The target is a bacterial Pleckstrin homology domain-containing protein.

Target sequence: MTELSPLQWTFISECQIPDDVRDILVSGEEPIAAYKTIRDTAIFTSKRLIVKDAQGLTGKKVETYSLPYKSINMWSTENAGTFDFNSEVELWTRAGHIKIQLKRGIDIRRFDRVIASVLL

Starting minibinder sequence: KLEFYQRSADTMAQLLRELRSKGKLKFERRARKIYEQFVKDVREGKMNAERLQKEAREFKKIVRKGEAQ

Computed backbone of the complex, before any changes:
Amino acid sequence: MTELSPLQWTFISECQIPDDVRDILVSGEEPIAAYKTIRDTAIFTSKRLIVKDAQGLTGKKVETYSLPYKSINMWSTENAGTFDFNSEVELWTRAGHIKIQLKRGIDIRRFDRVIASVLL
Amino acid sequence: KLEFYQRSADTMAQLLRELRSKGKLKFERRARKIYEQFVKDVREGKMNAERLQKEAREFKKIVRKGEAQ
Repeated sequence: MTELSPLQWTFISECQIPDDVRDILVSGEEPIAAYKTIRDTAIFTSKRLIVKDAQGLTGKKVETYSLPYKSINMWSTENAGTFDFNSEVELWTRAGHIKIQLKRGIDIRRFDRVIASVLL
Repeated sequence: KLEFYQRSADTMAQLLRELRSKGKLKFERRARKIYEQFVKDVREGKMNAERLQKEAREFKKIVRKGEAQ
């Protein structure tokens, strides 16, 4: 019997906001920060978190997920433990539970500030 | 900000109900203490980002232990 896993993303490092990001934003929406994912990019905007990463059964397509901040009900951050080298952010959302693995190249304090600034 | 804190409290309440329905009463009682403090902090205007993350992390730790049993 197969158990469904929570949606999981991996952010590798902070990166420059892509030049073409404004093509997908709405009027009044501003980009704030960008992070590399395994297959593409995640972008925090003034309204939502946009994630382009490998999803689905085959992993061949890059899926774009749009997570409005208003759909996030709670979050927590856990620093890397002895057996984990990544920090973990968990989001409880209307769409389900999401886990974000943050590789060592990410400044955890800055990431926390970005999240708090967009959620609170 | 109050709206977000209220949604967080509702999420904690949902997780407490799940622990109880699975018979994890020891863990439900432990997590409920954190939930009650969270609700009190929100009600008294004392909640902020730092306090929310601390309380959410402690709550999650207990819930995870209950789910692992």

All structures and binding effects described here are computed predictions, and experiments might show something different.

The Q14A substitution is predicted to be neutral with respect to affinity for the target. Position 14 lies in the binder's first helix, where neither glutamine nor alanine keeps a steady contact with the target, so shortening the side chain probably costs the interface little. The starting design remains the running best.

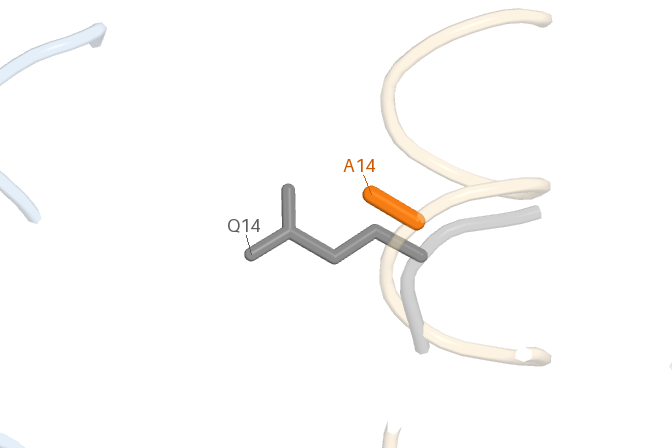
Close-up of Q14A, with the old side chain gray and the new one orange; target residues, otherwise blue, are too distant to be drawn. In every panel, a dashed line is a polar contact in that particular model; a bond that most other predictions lack is treated as absent in the text.

With A49I, in the third helix, the binder is expected to bind the target about as before. Alanine only grazes target residues A116 and L120, whereas the larger isoleucine rests against them. Elsewhere, binder Q53 gains a hydrogen bond to the backbone of target W75, and binder T11 loses contact with target W92. The added packing brings no clear net benefit, and A49 stays.

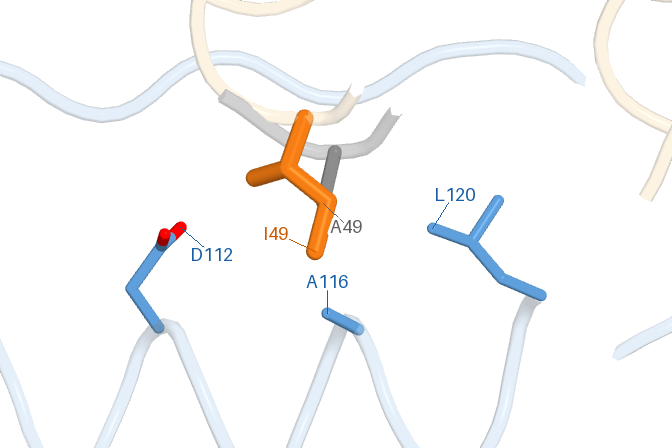
A49I beside target residues D112, A116 and L120.

Next is the A56F variant, whose predicted binding is stronger than that of the running best. Alanine at this third-helix position touches only target M74, while phenylalanine also reaches S76 and W92. The ring plausibly helps by covering nonpolar surface that a methyl group cannot span.

Neighboring contacts shift too. Binder F38 and L52 now meet target M74 as binder M12 leaves it, and binder K60 stops packing against target E90 but keeps their salt bridge. Binder Q53 trades a hydrogen bond to target T77 for one to the W75 backbone. A56F is carried forward as the running best.

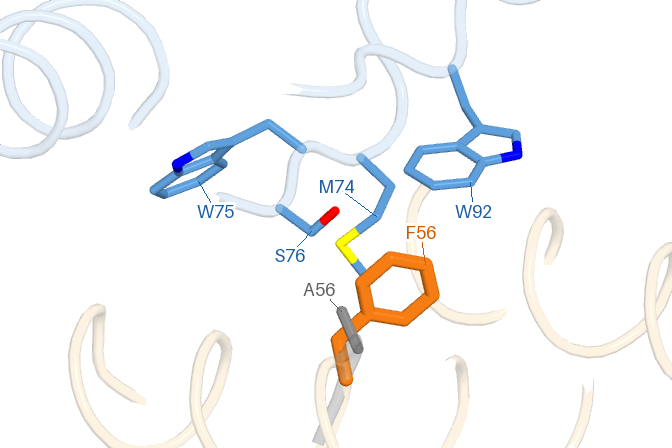
A56F with target residues M74, W75, S76 and W92.

If K60H is tested, it should come out far behind the running best. From the third helix, lysine forms salt bridges with target E78 and E90, hydrogen-bonds to S76 and lies against W92. No reliable bound structure emerges for the variant, but histidine is shorter and mostly uncharged, so it is probably a poor partner for the glutamates.

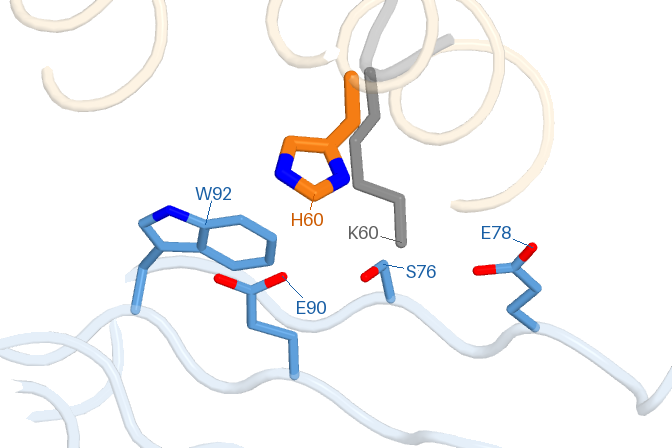
K60H among target residues S76, E78, E90 and W92.

In the K60M variant, the modelled bond with the target is weaker than in the running best. Its contacts are uncertain. Methionine resembles lysine's long, flexible stem and could still lie along target W92, but it lacks the charged tip. Both mutations at this position suggest that the positive charge matters, and K60 is retained.

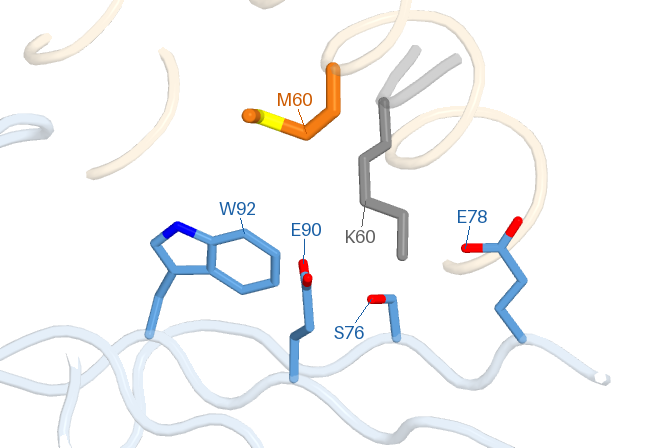
K60M among target residues S76, E78, E90 and W92.

The model says S8T weakens the interface with the target. Binder S8, in the first helix, sits against target M74 and hydrogen-bonds to the backbone of target N73 through both its side chain and its own backbone. Threonine keeps the hydroxyl but adds a methyl branch, which may crowd so close an approach, although the variant cannot be placed with confidence. Serine stays.

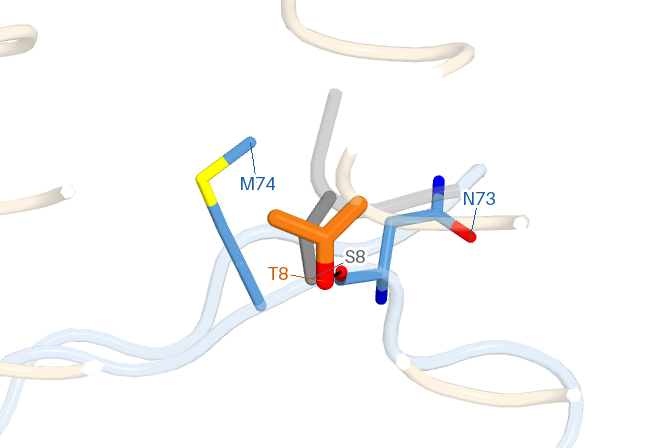
S8T next to target residues N73 and M74.

The Q53M substitution reduces predicted affinity for the target. In the running best, this third-helix glutamine leans on target W75 and hydrogen-bonds to the backbone at W75 and T77. The variant's arrangement is unresolved, but methionine offers similar bulk without the amide, so the loss of those bonds is a likely cause. The mutation is dropped.

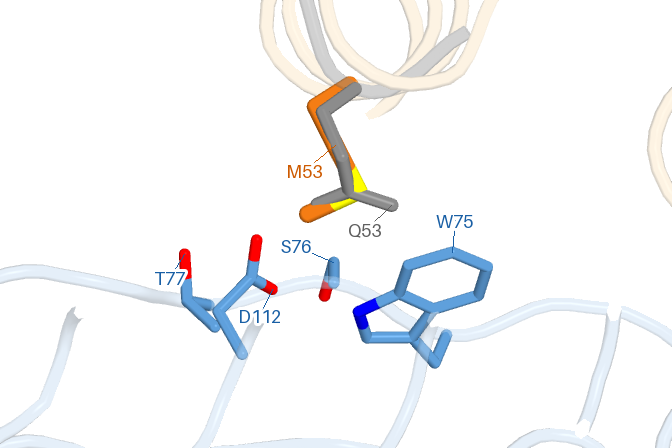
Q53M with target residues W75, S76, T77 and D112.

Carrying S8F, the binder is expected to bind the target far less readily, and no dependable complex is obtained. Phenylalanine removes the hydroxyl that bonds to target N73 and puts a large ring where the two backbones meet. The side chain that suits binder position 56 apparently has no room here.

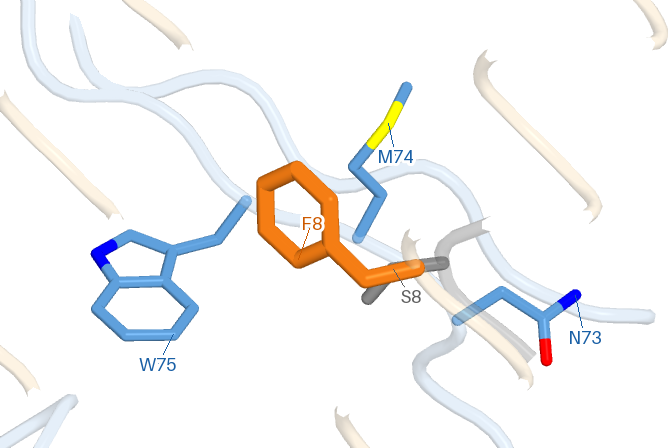
S8F next to target residues N73, M74 and W75.

For the R7I variant, computed binding is much weaker than that of the running best. Arginine reaches from the first helix to hydrogen-bond with the backbone of target I72 and with N73, against which it also rests. Where isoleucine would sit is unclear, but its short hydrocarbon side chain cannot make those bonds, which likely explains the drop. R7 is kept.

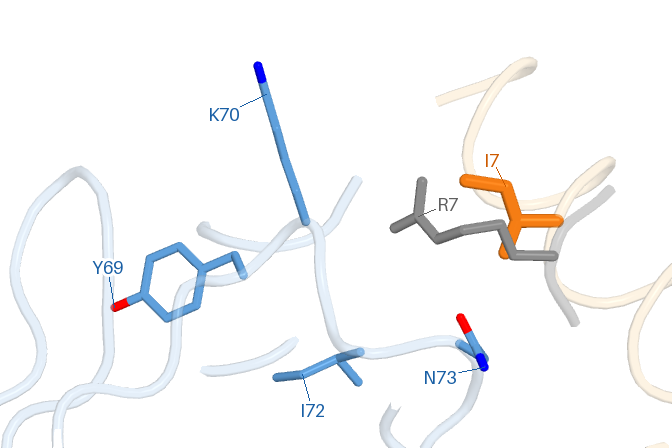
R7I with target residues Y69, K70, I72 and N73.

Put to the test, S8M should fall far behind the running best. The prediction settles on no clear binding geometry. Methionine is more flexible than phenylalanine, yet it is still much larger than serine and has no hydroxyl for the backbone of target N73. Flexibility does not seem to make up for either difference.

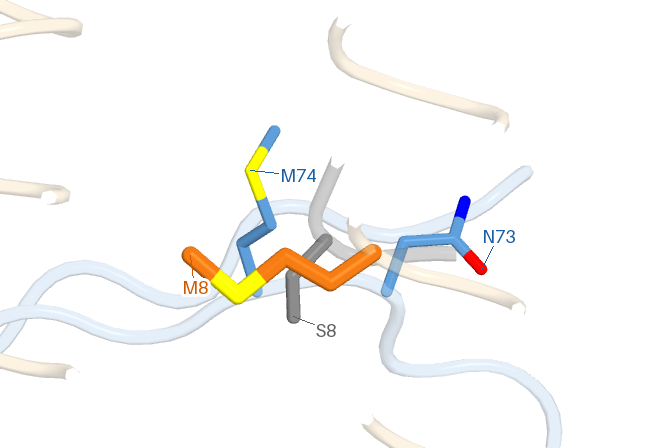
S8M next to target residues N73 and M74.

In the S8P variant, the bond with the target is predicted to be far weaker than in the running best, with no trustworthy picture of the new contacts. Proline is compact, but it lacks both the hydroxyl and the backbone amide hydrogen, and it tends to bend helices. It could therefore disturb both the pairing with target N73 and the helix that presents it. S8 stays.

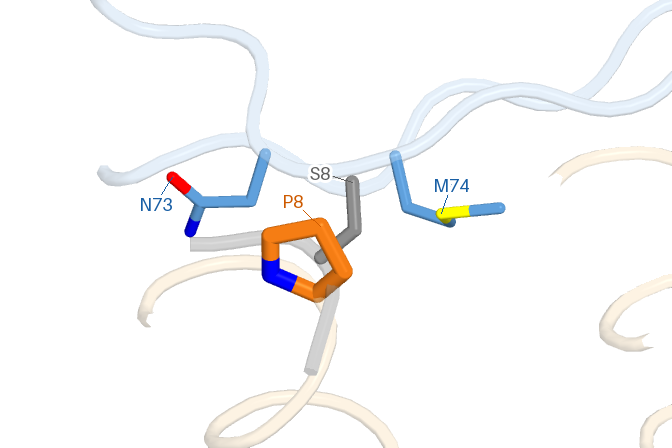
S8P next to target residues N73 and M74.

According to the model, Q53E weakens the interface with the target. The variant's placement is uncertain, but chemistry suggests a reason. Glutamate has nearly the shape of glutamine, yet it cannot donate a hydrogen bond to the target backbone around W75 and T77. It also brings a negative charge into the neighborhood of target D112. Glutamine is retained.

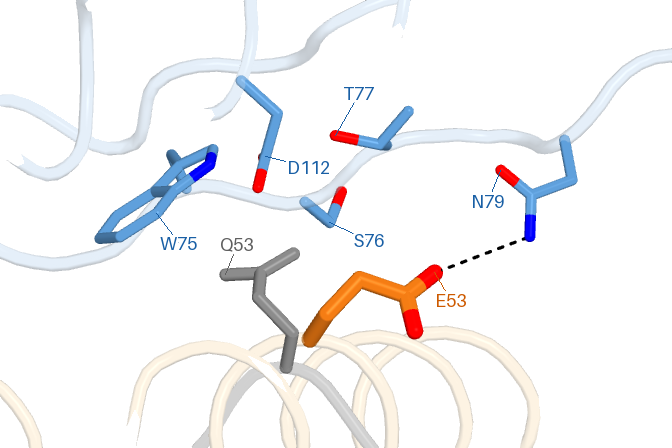
Q53E with target residues W75, S76, T77, N79 and D112.

The F4Y substitution lowers computed affinity for the target. Binder F4, in the first helix, nestles among target I72, N73, M74, W75, L119 and L120. Tyrosine adds only a hydroxyl, which may be hard to fit or to satisfy in this largely nonpolar site, though no firm structure is available to check that. The running best is unchanged.

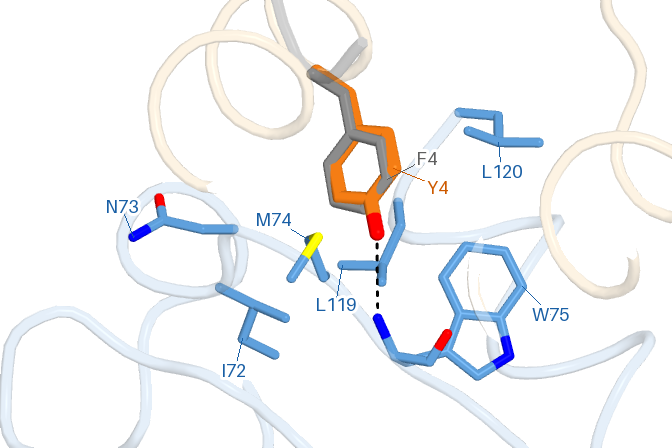
F4Y among target residues I72, N73, M74, W75, L119 and L120.

With F4L, the binder is predicted to bind the target much less readily, and its position on the target is poorly defined. Leucine is hydrophobic too, but it is smaller and lacks the flat ring that spans target residues from W75 to L120. Taken with F4Y, this suggests that the site selects for shape as well as nonpolar character. F4 stays.

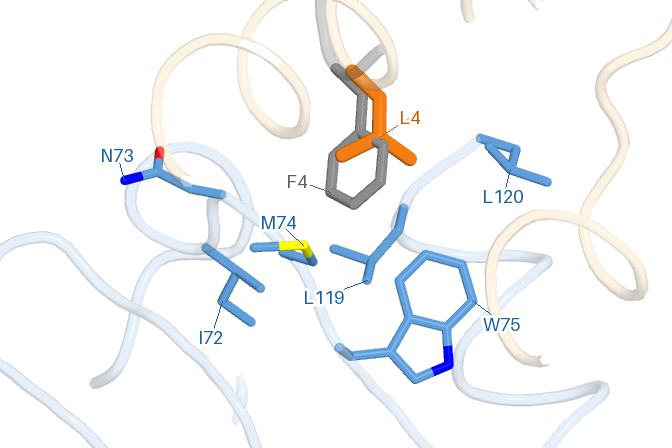
F4L among target residues I72, N73, M74, W75, L119 and L120.

It is the Q53H variant that is assessed next, and its predicted binding is on par with that of the running best. Histidine keeps the packing against target W75 and gives up glutamine's bonds to the target backbone, instead touching and hydrogen-bonding to target D112. Binder M12 also regains contact with target M74. Unlike methionine and glutamate, histidine can donate a hydrogen bond, which may be why it is tolerated. With no clear gain, Q53 is kept.

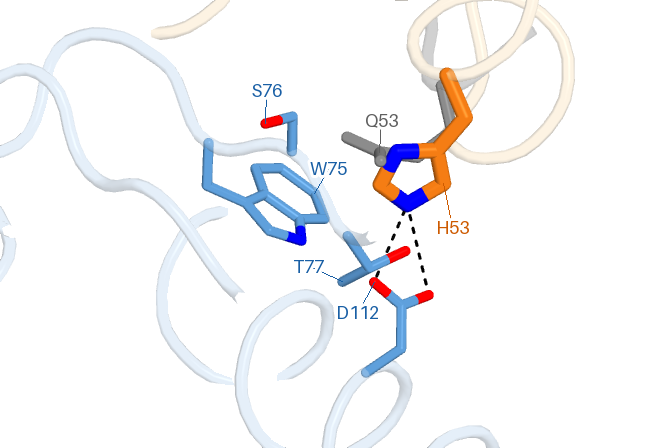
Q53H with target residues W75, S76, T77 and D112.

If K1S is tested, it should come out ahead of the running best. Lysine, in the loop at the binder's N-terminus, lies against target L120, whereas serine only brushes L119 and L120. Binder M12 picks up contact with target M74, and binder F4 loses its contact with target I72. These changes do not readily explain the gain. Serine often stabilizes the start of a helix, but that is only a possibility here. K1S joins A56F in the running best.

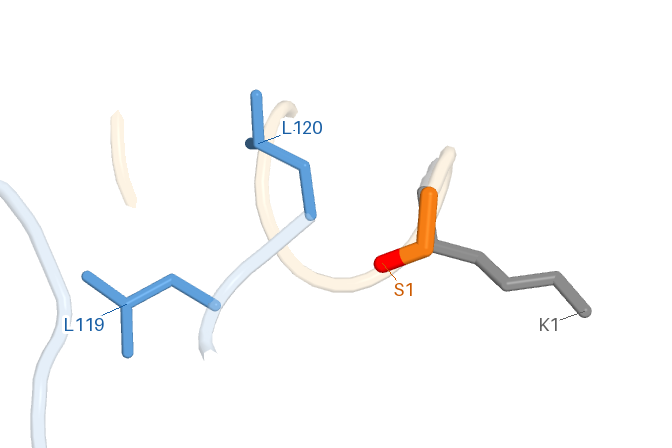
K1S beside target residues L119 and L120.

In the R57L variant, the modelled bond with the target is stronger than in the running best. This third-helix arginine hydrogen-bonds to the backbone of target T77 in the starting design, but by now it only skims T77 and E78. Leucine settles against target E78, while binder R64 gains a salt bridge to that glutamate and binder Q53 gains contact with target S76. Replacing a loosely engaged arginine may improve packing and let another arginine pair with the charge. R57L is carried forward.

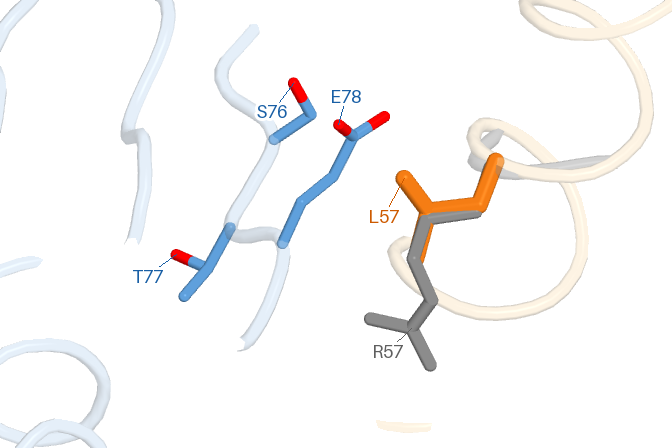
R57L with target residues S76, T77 and E78.

The model says L52Q greatly weakens the interface with the target. Leucine, in the third helix, presses against the nonpolar side chains of target M74 and W75. The variant yields no convincing bound arrangement, but burying a polar amide there would probably mean shedding water without finding new bonding partners. L52 is retained.

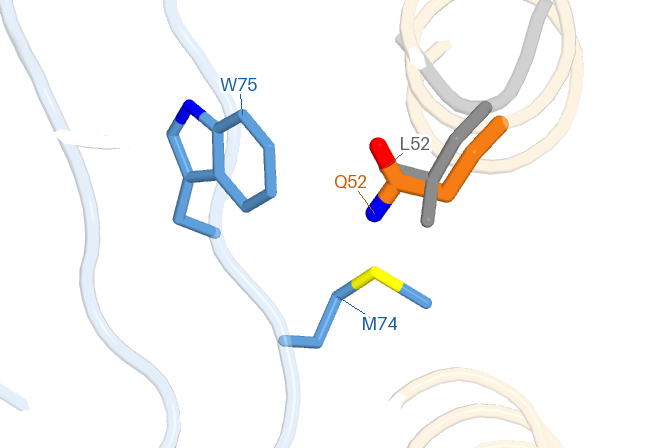
L52Q beside target residues M74 and W75.

The S8M substitution, now made in a binder that also carries K1S/R57L, sharply reduces predicted affinity for the target. As before, the variant cannot be positioned reliably. Serine still bonds to the backbone of target N73 in the running best, and the gains elsewhere appear not to relax the need for that close fit. The mutation is dropped.

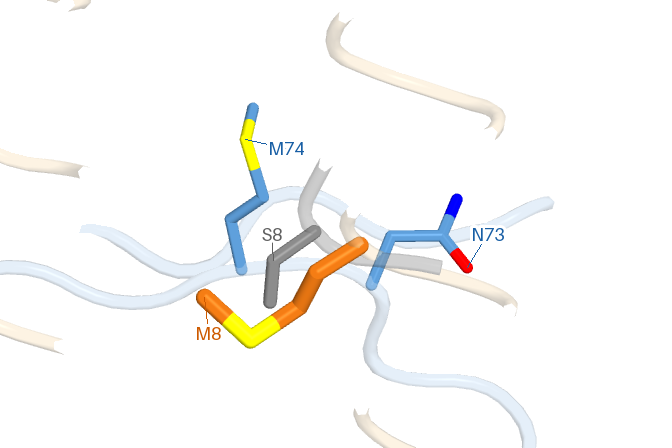
S8M with target residues N73 and M74.

The best design overall is K1S/A56F/R57L. It is predicted to bind far better than the starting design, and its interface is modelled with confidence.

Final sequence: SLEFYQRSADTMAQLLRELRSKGKLKFERRARKIYEQFVKDVREGKMNAERLQKEFLEFKKIVRKGEAQ

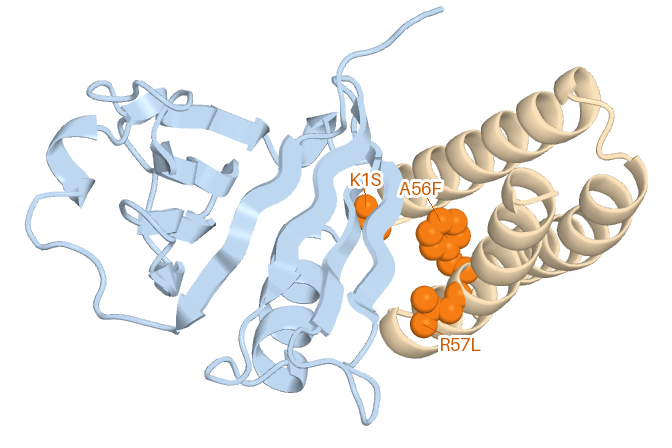
The whole final complex, with the target pale blue, the binder pale orange and the side chains that differ from the start as orange spheres.

The predictions favor a binder that covers the target's M74, W75 and W92 with nonpolar side chains while hydrogen-bonding to the nearby backbone. In the binder's first helix, this means phenylalanine at position 4, arginine at 7 to bond with target I72 and N73, and a small serine at 8 where the backbones meet. Just ahead of that helix, serine is preferred to lysine at position 1, for reasons the contacts leave open.

In the binder's third helix, the predictions favor leucine at 52, an aromatic ring at 56 and leucine over arginine at 57. Position 53 suits a hydrogen-bond donor that can also lie against target W75, either glutamine or histidine. Position 60 calls for lysine's long, positively charged side chain facing target E78 and E90, which binder R64 also engages. Extra bulk at 49 and a shorter side chain at 14 make little difference.

The changes to avoid, by these predictions, are a larger side chain or proline at binder position 8, a smaller or hydroxylated replacement at 4, a polar residue at 52, a side chain that cannot donate a hydrogen bond at 7 or 53, and loss of the positive charge at 60.